An isoleucine with glycines beside it on the same helix marked the middle of this site, offering a hydrophobic knob next to a stretch with no side chains. The target was a bacterial anti-sigma factor antagonist, and the binder was a helical minibinder of 91 residues.

Target sequence: MNFDVTEERGVILIILNGEMVGGPDATALSEKLHDLITDNKKKIMLDMSEVRWMNSSGLGILIGALNTIRKADGNLKLFGLTDKPRHLLKITQLDKVFDICQTKEEAIDQFV

Starting binder: SDYRELAKEAIEEFLEKAKKNGYSEEEIEELRKIFDESVKPFEDYLNDDFAKGLKDFLEFLYSYMLKDKENLKEFIKKFFKALAELEKEEQ

Predicted starting complex, target first:
């Protein structure tokens, strides 16, 4: 898994690419989130539309991101969930915890 | 390193936080039993990723679910049950 970071209308967009299965990429994402928080960038959305596979370690990555952002009084939104990540969030009840939008525009509009 | 000990340490740290937030000794022991039973299916493949994920999950519980004692217990049971079923399917 890798990721790209951009900003659109005052909201940080993190575009995730590849499989969410743990490992060094979780550390890289965590470090990036801390840097963003230090720069007072606390409105963050994850584009998961290119994440087709996810396991239990991948859920940990998402929970860790949520913890990091919420500790700083920020807001995290997810959009573009594919079938496997959506299924995992549902069966673990995390679909009720994460702020899930269907599109990028919906996520941005909710930050305004 | 001994990931069973790391997992136990993380759970006990969470239980101490719950005690400080008004959980009785009886409620703490019930939670300990739930965690012990919930984590047992994962003992054979505990690793660094599992320990880190468990720590993050416990922090989430402390931050957002600690006040609703009954929902907390059911959430923990369902969460780990779902994970155990997923790990069996991946065999």
């Amino acid at each position: 898994m890798n990721f790209d970071v951009t900003e659109e209308r005052g909201v940080i967009l993190i575009i995730l690419n590849g499989e969410m299965v743990g490992g060094p990429d979780a550390t890289a994402l965590s470090e990036k989130l801390h840097d963003l928080i230090t720069d007072n960038k606390k409105k963050i959305m994850l584009d998961m539309s290119e994440v087709r596979w996810m396991n239990s370690s991948g859920l940990g990555i998402l929970i860790g991101a949520l913890n990091t952002i919420r500790k700083a009084d920020g807001n995290l939104k997810l959009f573009g969930l594919t079938d496997k990540p959506r299924h995992l969030l549902k069966i673990t009840q995390l679909d009720k915890v994460f702020d899930i939008c269907q599109t990028k525009e919906e996520a941005i509009d909710q930050f305004v | 390193s001994d990931y069973r000990e790391l997992a136990k340490e993380a759970i006990e740290e969470f239980l101490e936080k719950a005690k400080k937030n008004g959980y009785s000794e009886e409620e703490i022991e019930e939670l300990r039993k739930i965690f012990d039973e919930s984590v047992k299916p994962f003992e054979d493949y505990l690793n660094d990723d599992f320990a880190k994920g468990l720590k993050d999950f416990l922090e989430f519980l402390y931050s957002y679910m600690l006040k609703d004692k009954e929902n907390l217990k059911e959430f923990i049971k369902k969460f780990f049950k779902a994970l155990a079923e997923l790990e069996k399917e991946e065999q």

The structures were all predictions, and each effect on binding came from a calculation on the interface, with nothing measured at the bench.

At the start, the binder's third helix lay along the target's Gly64, Leu66, Asn67, Arg70 and Lys71 and reached Val97. Its fourth helix met that central isoleucine, Ile63, along with the target's Ser56, Leu88 and the stretch from Ile91 to Leu94. Each trial was built on and compared with the best design so far, the incumbent. Mutations always refer to the binder.

Trial 1 made D56L/Y64I, and predicted affinity decreased. Leucine kept the backbone hydrogen bond that binder Asp56 had made to target Asn67 but lost the contact with Gly64. Binder Tyr64 had rested against target Arg70, whereas isoleucine only grazed Arg70 and Val97, and binder Glu59 stopped packing against target Asn67. Either mutation could have been responsible.

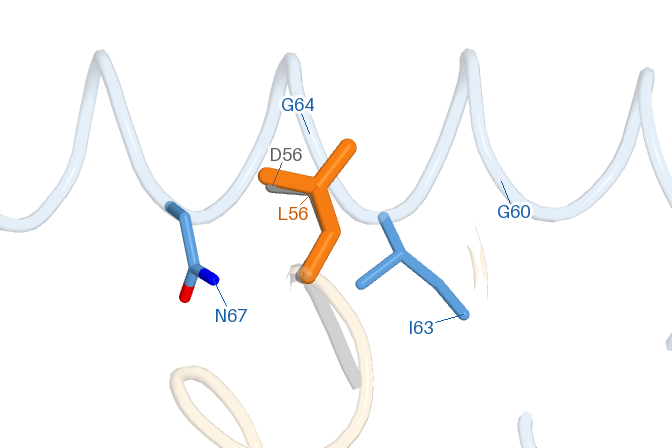
D56L, with the old side chain in gray, the new one in orange, and target Gly60, Ile63, Gly64 and Asn67 in blue. Each close-up shows one of several predicted models, with close polar atoms joined by dashes; a bond that most other predictions lack is treated as absent in the text.

With F42L/Y64I in trial 2, the modelled interface deteriorated. Position 42, on the second helix, had no lasting target contact before or after. Isoleucine at 64 lost target Arg70, and packing also lapsed between binder Glu59 and target Asn67, and between binder Phe79 and target Ile63. The shorter, branched side chain at 64 was a reasonable suspect in both trials, though it was never tested alone.

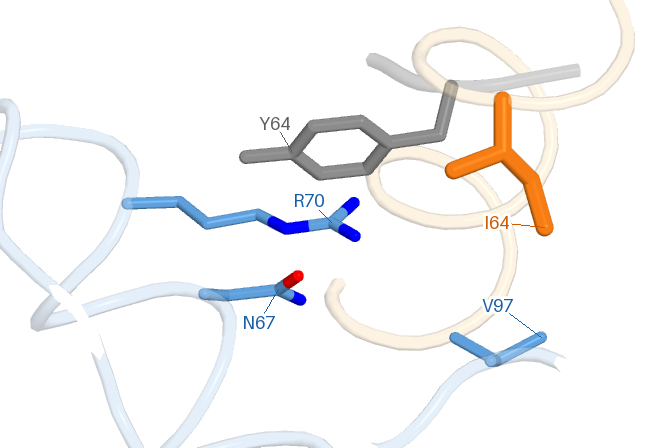
Y64I shown with the target's Asn67, Arg70 and Val97.

Trial 3 tried F75N, and predicted affinity decreased sharply. Phe75, on the binder's fourth helix, had lain against target Gln93. The mutant could not be placed reliably on the target, so there were no new contacts to read. A small polar amide presumably could not replace the broad packing surface of the ring.

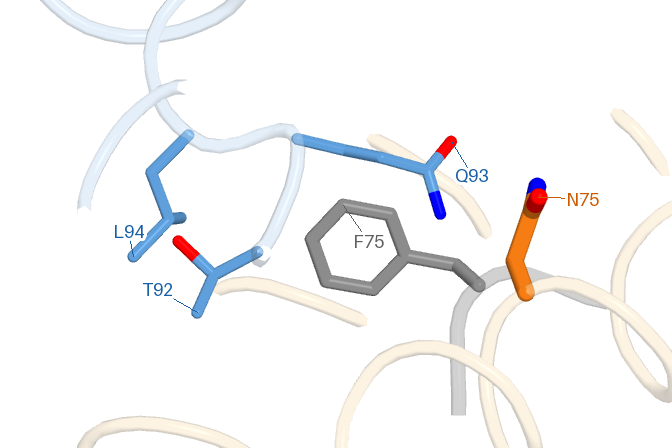
F75N alongside target Thr92, Gln93 and Leu94.

F60L, in trial 4, improved the modelled interface and became the incumbent. On the third helix, phenylalanine had touched target Leu66 and Val97; leucine kept Val97 and traded Leu66 for Ile63. A smaller aliphatic side chain may have fitted more comfortably beside the central isoleucine. The gain came even though binder Tyr64 lost its packing against target Arg70 and binder Lys67 moved close to that like-charged arginine.

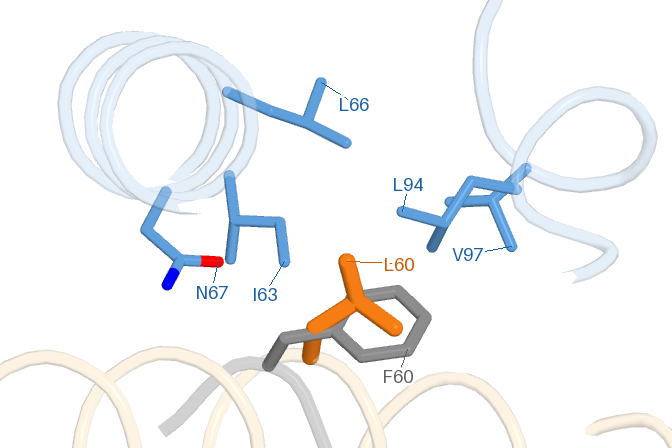
F60L among the target's Ile63, Leu66, Asn67, Leu94 and Val97.

In trial 5 the mutation was F75Y, and predicted affinity decreased. In the incumbent, Phe75 touched target Gln93 and Val97. Tyrosine kept Gln93 and hydrogen-bonded to the backbone of target Thr92, but gave up Val97. Nearby contacts shifted too, with binder Lys78 leaving target Gln93 and binder Phe79 exchanging target Leu94 for Leu59. The new hydrogen bond apparently did not repay the cost of accommodating a hydroxyl.

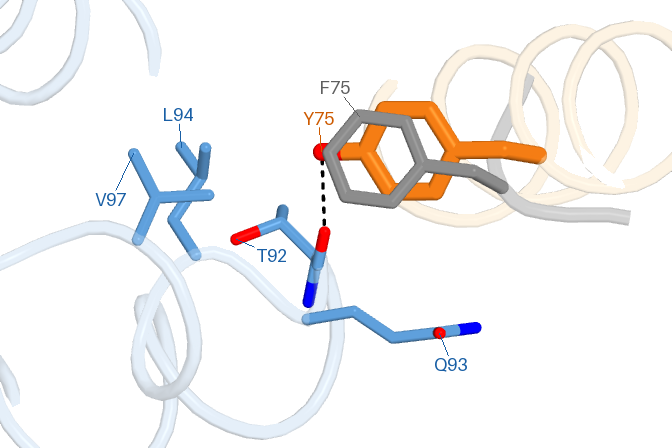
F75Y next to target Thr92, Gln93, Leu94 and Val97.

Trial 6 combined F57W/F75S, and the modelled interface deteriorated badly. Tryptophan leaned on target Ile63, which binder Phe57 had only brushed. Serine at 75 hydrogen-bonded to target Gln93 in place of the ring's packing against Gln93 and Val97, and binder Phe79 lost target Leu94. Removing the ring at 75 was the likelier cause given the earlier single mutations, although the tryptophan could have contributed.

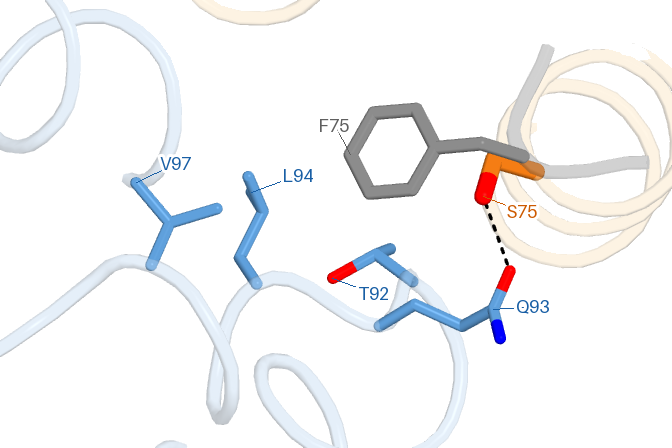
F75S with Thr92, Gln93, Leu94 and Val97 of the target.

F79M/E89V followed in trial 7, with a large decrease in predicted affinity. Binder Phe79 had spanned target Ile63, Thr92 and Leu94, while binder Glu89, near the end of the same helix, had formed a salt bridge with target Lys84. No trustworthy arrangement of the complex emerged, so this trial could not separate the loss of a rigid ring from the loss of a charge pair.

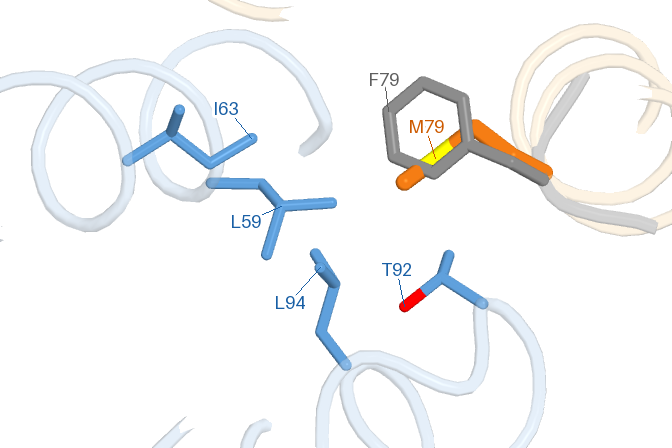
F79M and the target's Leu59, Ile63, Thr92 and Leu94.

Trial 8 introduced A51V/G53V; predicted affinity increased, and both were carried forward. Neither third-helix position had made steady contact before, and Val51 still made none, while Val53 lightly touched target Ser56, Ser57 and Gly60. Binder Asp56 gained target Ile63, binder Phe75 took over target Leu94 from Phe79, and target Arg70 regained binder Tyr64 and was no longer close to binder Lys67. Valine may have filled space over the target's small residues and adjusted how the helix sat, but neither mutation was isolated.

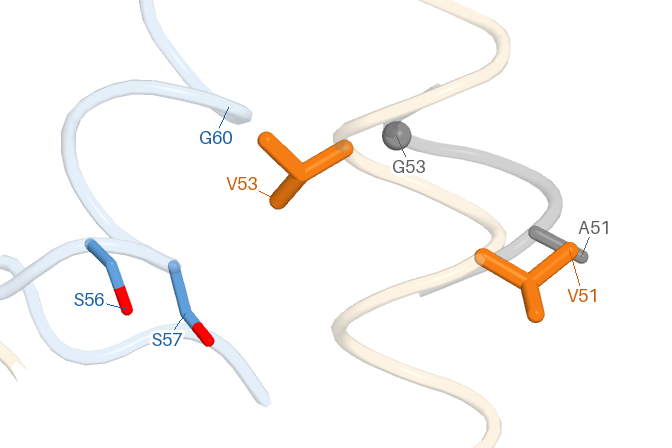
G53V and A51V, drawn with target Ser56, Ser57 and Gly60.

Under L60Y/E90V in trial 9, the modelled interface deteriorated severely. Tyrosine touched target Leu66 and Val97 and lost Ile63, repeating the pattern of the original phenylalanine. Binder Glu90 had packed against target Asn55 and hydrogen-bonded to the backbone of Ser56, and valine did neither. The result was consistent with a ring fitting poorly at 60, though the losses at 90 could also have mattered.

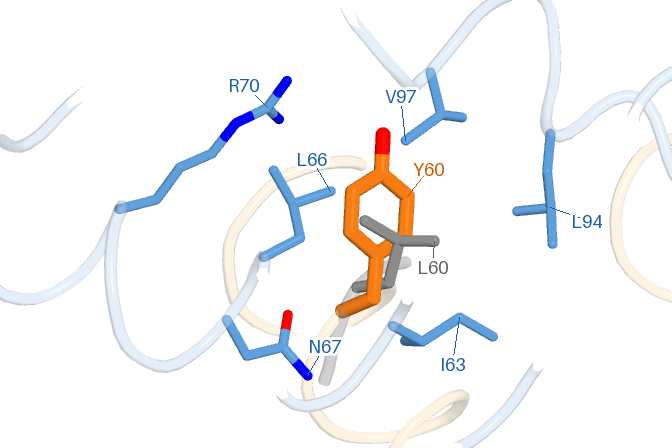
L60Y amid target Ile63, Leu66, Asn67, Arg70, Leu94 and Val97.

Trial 10 paired F75L/E89P, and predicted affinity decreased steeply. Binder Phe75 had by then reached target Gln93, Leu94 and Val97, of which leucine retained only Gln93. Proline removed the salt bridge to target Lys84, and neighbouring binder Glu90 came off target Asn55. Proline lacks the backbone NH that a helix uses for hydrogen bonding, so fraying may have added to the reduced coverage at 75.

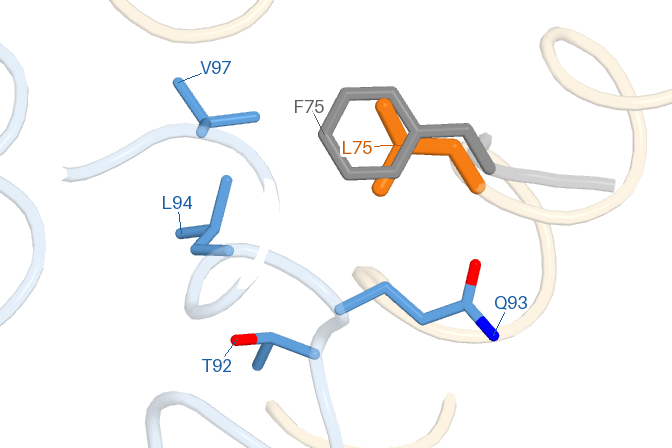
F75L beside the target's Thr92, Gln93, Leu94 and Val97.

The mutations of trial 11, D56L/F79I, made the modelled interface deteriorate greatly. Leucine at 56 preserved the backbone hydrogen bond to target Asn67 but sat over Gly60 and Gly64 instead of Ile63. Isoleucine at 79 kept target Thr92 and also lost Ile63. Both positions thus let go of the central isoleucine, a plausible reason for the result even though both new side chains were hydrophobic.

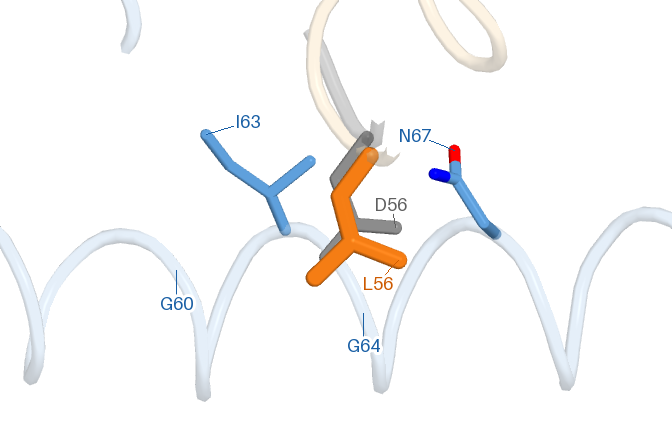
D56L together with target Gly60, Ile63, Gly64 and Asn67.

Trial 12 made A82G/L86I on the fourth helix, and the modelled interface improved, giving a new incumbent. Alanine had packed against target Ile91 and Thr92, which glycine barely reached. At 86, isoleucine kept target Leu88 and exchanged Ser56 for Ile91. Binder Glu89 added a hydrogen bond to target His87, target Leu94 passed from binder Phe75 back to Phe79, and binder Leu83 left target Ser56. Both substitutions usually cost helix stability, so a better joint fit around target Ile91 may have outweighed that cost.

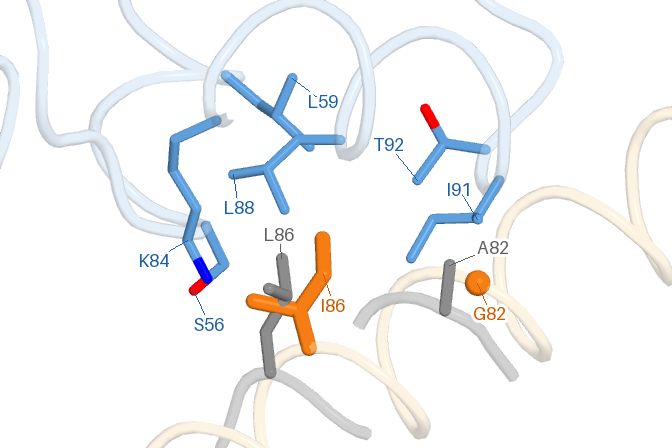
L86I and A82G with target Ser56, Leu59, Lys84, Leu88, Ile91 and Thr92.

K78Q in trial 13 left predicted affinity essentially unchanged, and the incumbent stayed. Lysine and glutamine both lay against target Gln93, which suggested that this contact depended on the length of the side chain more than on its positive charge.

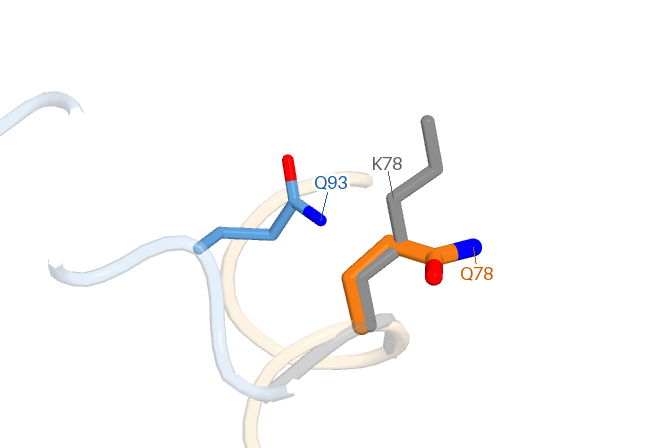
K78Q next to the target's Gln93.

Trial 14 tested F79A, and predicted affinity decreased. The ring's packing against target Ile63, Thr92 and Leu94 shrank to a faint touch on Thr92, and binder Glu59 no longer packed against target Lys71. As a lone mutation, this supported a role for Phe79 itself, probably because a methyl group could not span the hydrophobic patch.

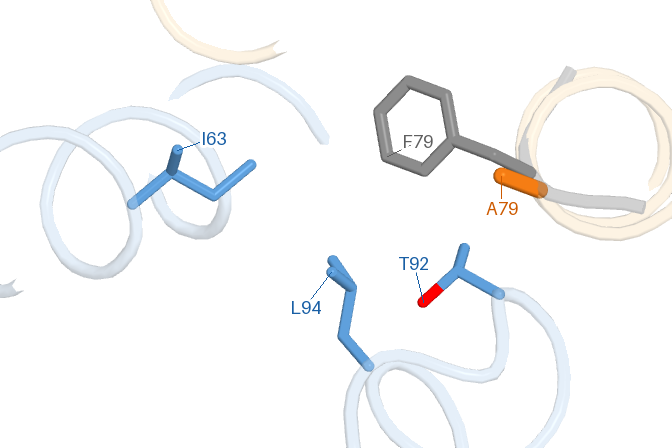
F79A shown with target Ile63, Thr92 and Leu94.

After E59Y/Y64F in trial 15, the modelled interface was about as good as before, and the pair was not kept. Tyrosine at 59 maintained packing against target Asn67 and Lys71 without the salt bridge to Lys71. Phenylalanine at 64 lost the hydrogen bond to target Arg70, still lay against it, and added Leu66 and Val97. Extra nonpolar contact may have offset the missing polar interactions.

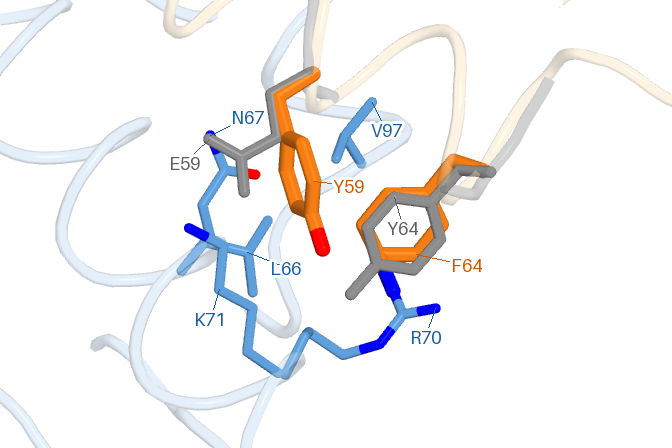
E59Y and Y64F alongside target Leu66, Asn67, Arg70, Lys71 and Val97.

Trial 16 substituted L60M, and predicted affinity held about level, so leucine remained. Methionine kept target Ile63 and Val97 and extended to Leu66 and Leu94. The wider reach brought no benefit, which the contacts alone did not explain; ordering a more flexible side chain may have cancelled the gain.

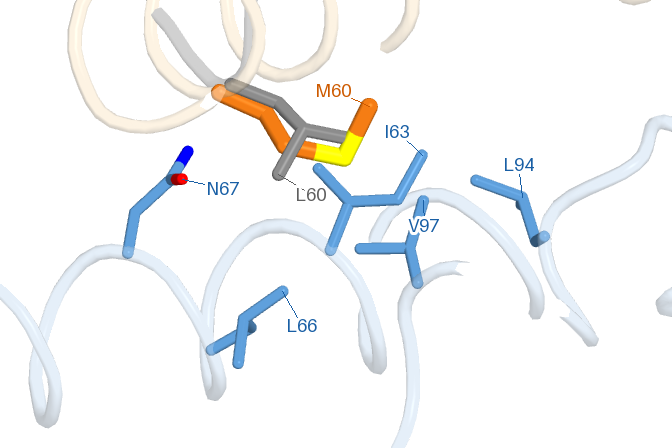
L60M among target Ile63, Leu66, Asn67, Leu94 and Val97.

E89V/E90Q, in trial 17, made no appreciable difference to the modelled interface and was not adopted. Valine gave up the salt bridge to target Lys84 and the hydrogen bond to His87, and glutamine lost a slight touch on target Met54 and Asn55. Meanwhile binder Leu83 and Ile86 picked up target Ser56 and Asn55, respectively. These charges near the chain end seemed dispensable, which pointed to F79M as the main problem in trial 7, albeit on a different incumbent.

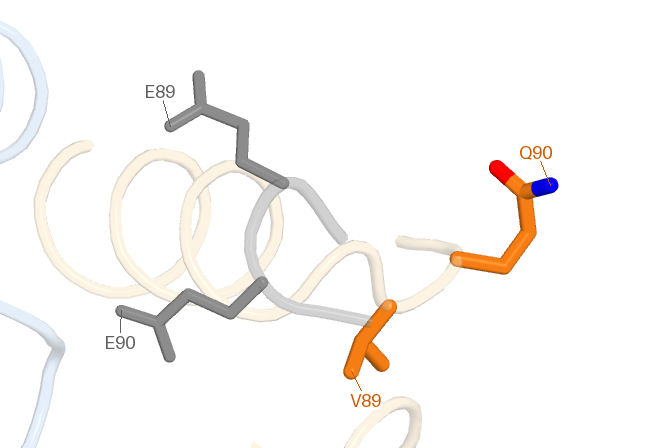
E89V and E90Q, with the old binder laid onto the new pose and no target residue near enough to draw.

The best design overall came from trial 12. It carried A51V/G53V/F60L/A82G/L86I, with a confidently modelled interface and predicted affinity far above that of the start.

Final binder: SDYRELAKEAIEEFLEKAKKNGYSEEEIEELRKIFDESVKPFEDYLNDDFVKVLKDFLELLYSYMLKDKENLKEFIKKFFKGLAEIEKEEQ

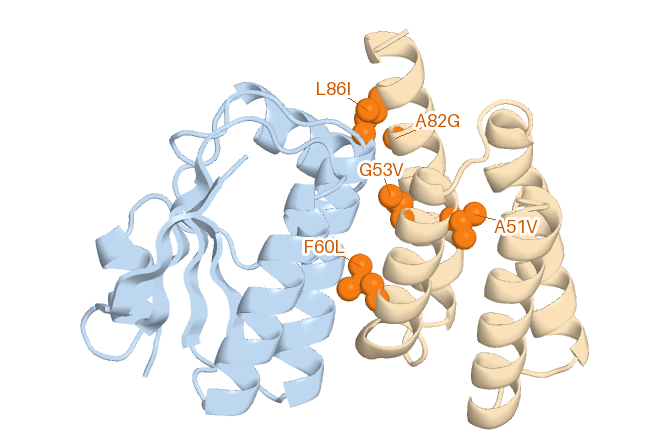
The whole final complex, with the target in pale blue, the binder in pale orange and side chains that differ from the start as orange spheres.

Taken together, the predictions favored a binder that covered the target's Ile63, Leu94 and Val97 with well-fitted hydrophobic side chains from positions 60, 75 and 79. Position 60 did best with leucine or methionine, both of which reached target Ile63 where the aromatic rings did not. Positions 75 and 79 favored phenylalanine, and every design that replaced either fared worse, whether the substitute was smaller, aliphatic or able to add a hydrogen bond.

Around that core, the models preferred valines at binder positions 51 and 53, and Gly82 with Ile86 facing target Leu88 and Ile91, each supported only as a pair. They also favored keeping binder Asp56 and an aromatic ring at 64 against target Arg70, although that evidence came from combined mutations. The binder's charges at 59, 78, 89 and 90 appeared negotiable. The changes to avoid were polar or smaller residues at 75 and 79, rings at 60 and, more tentatively, proline in the fourth helix.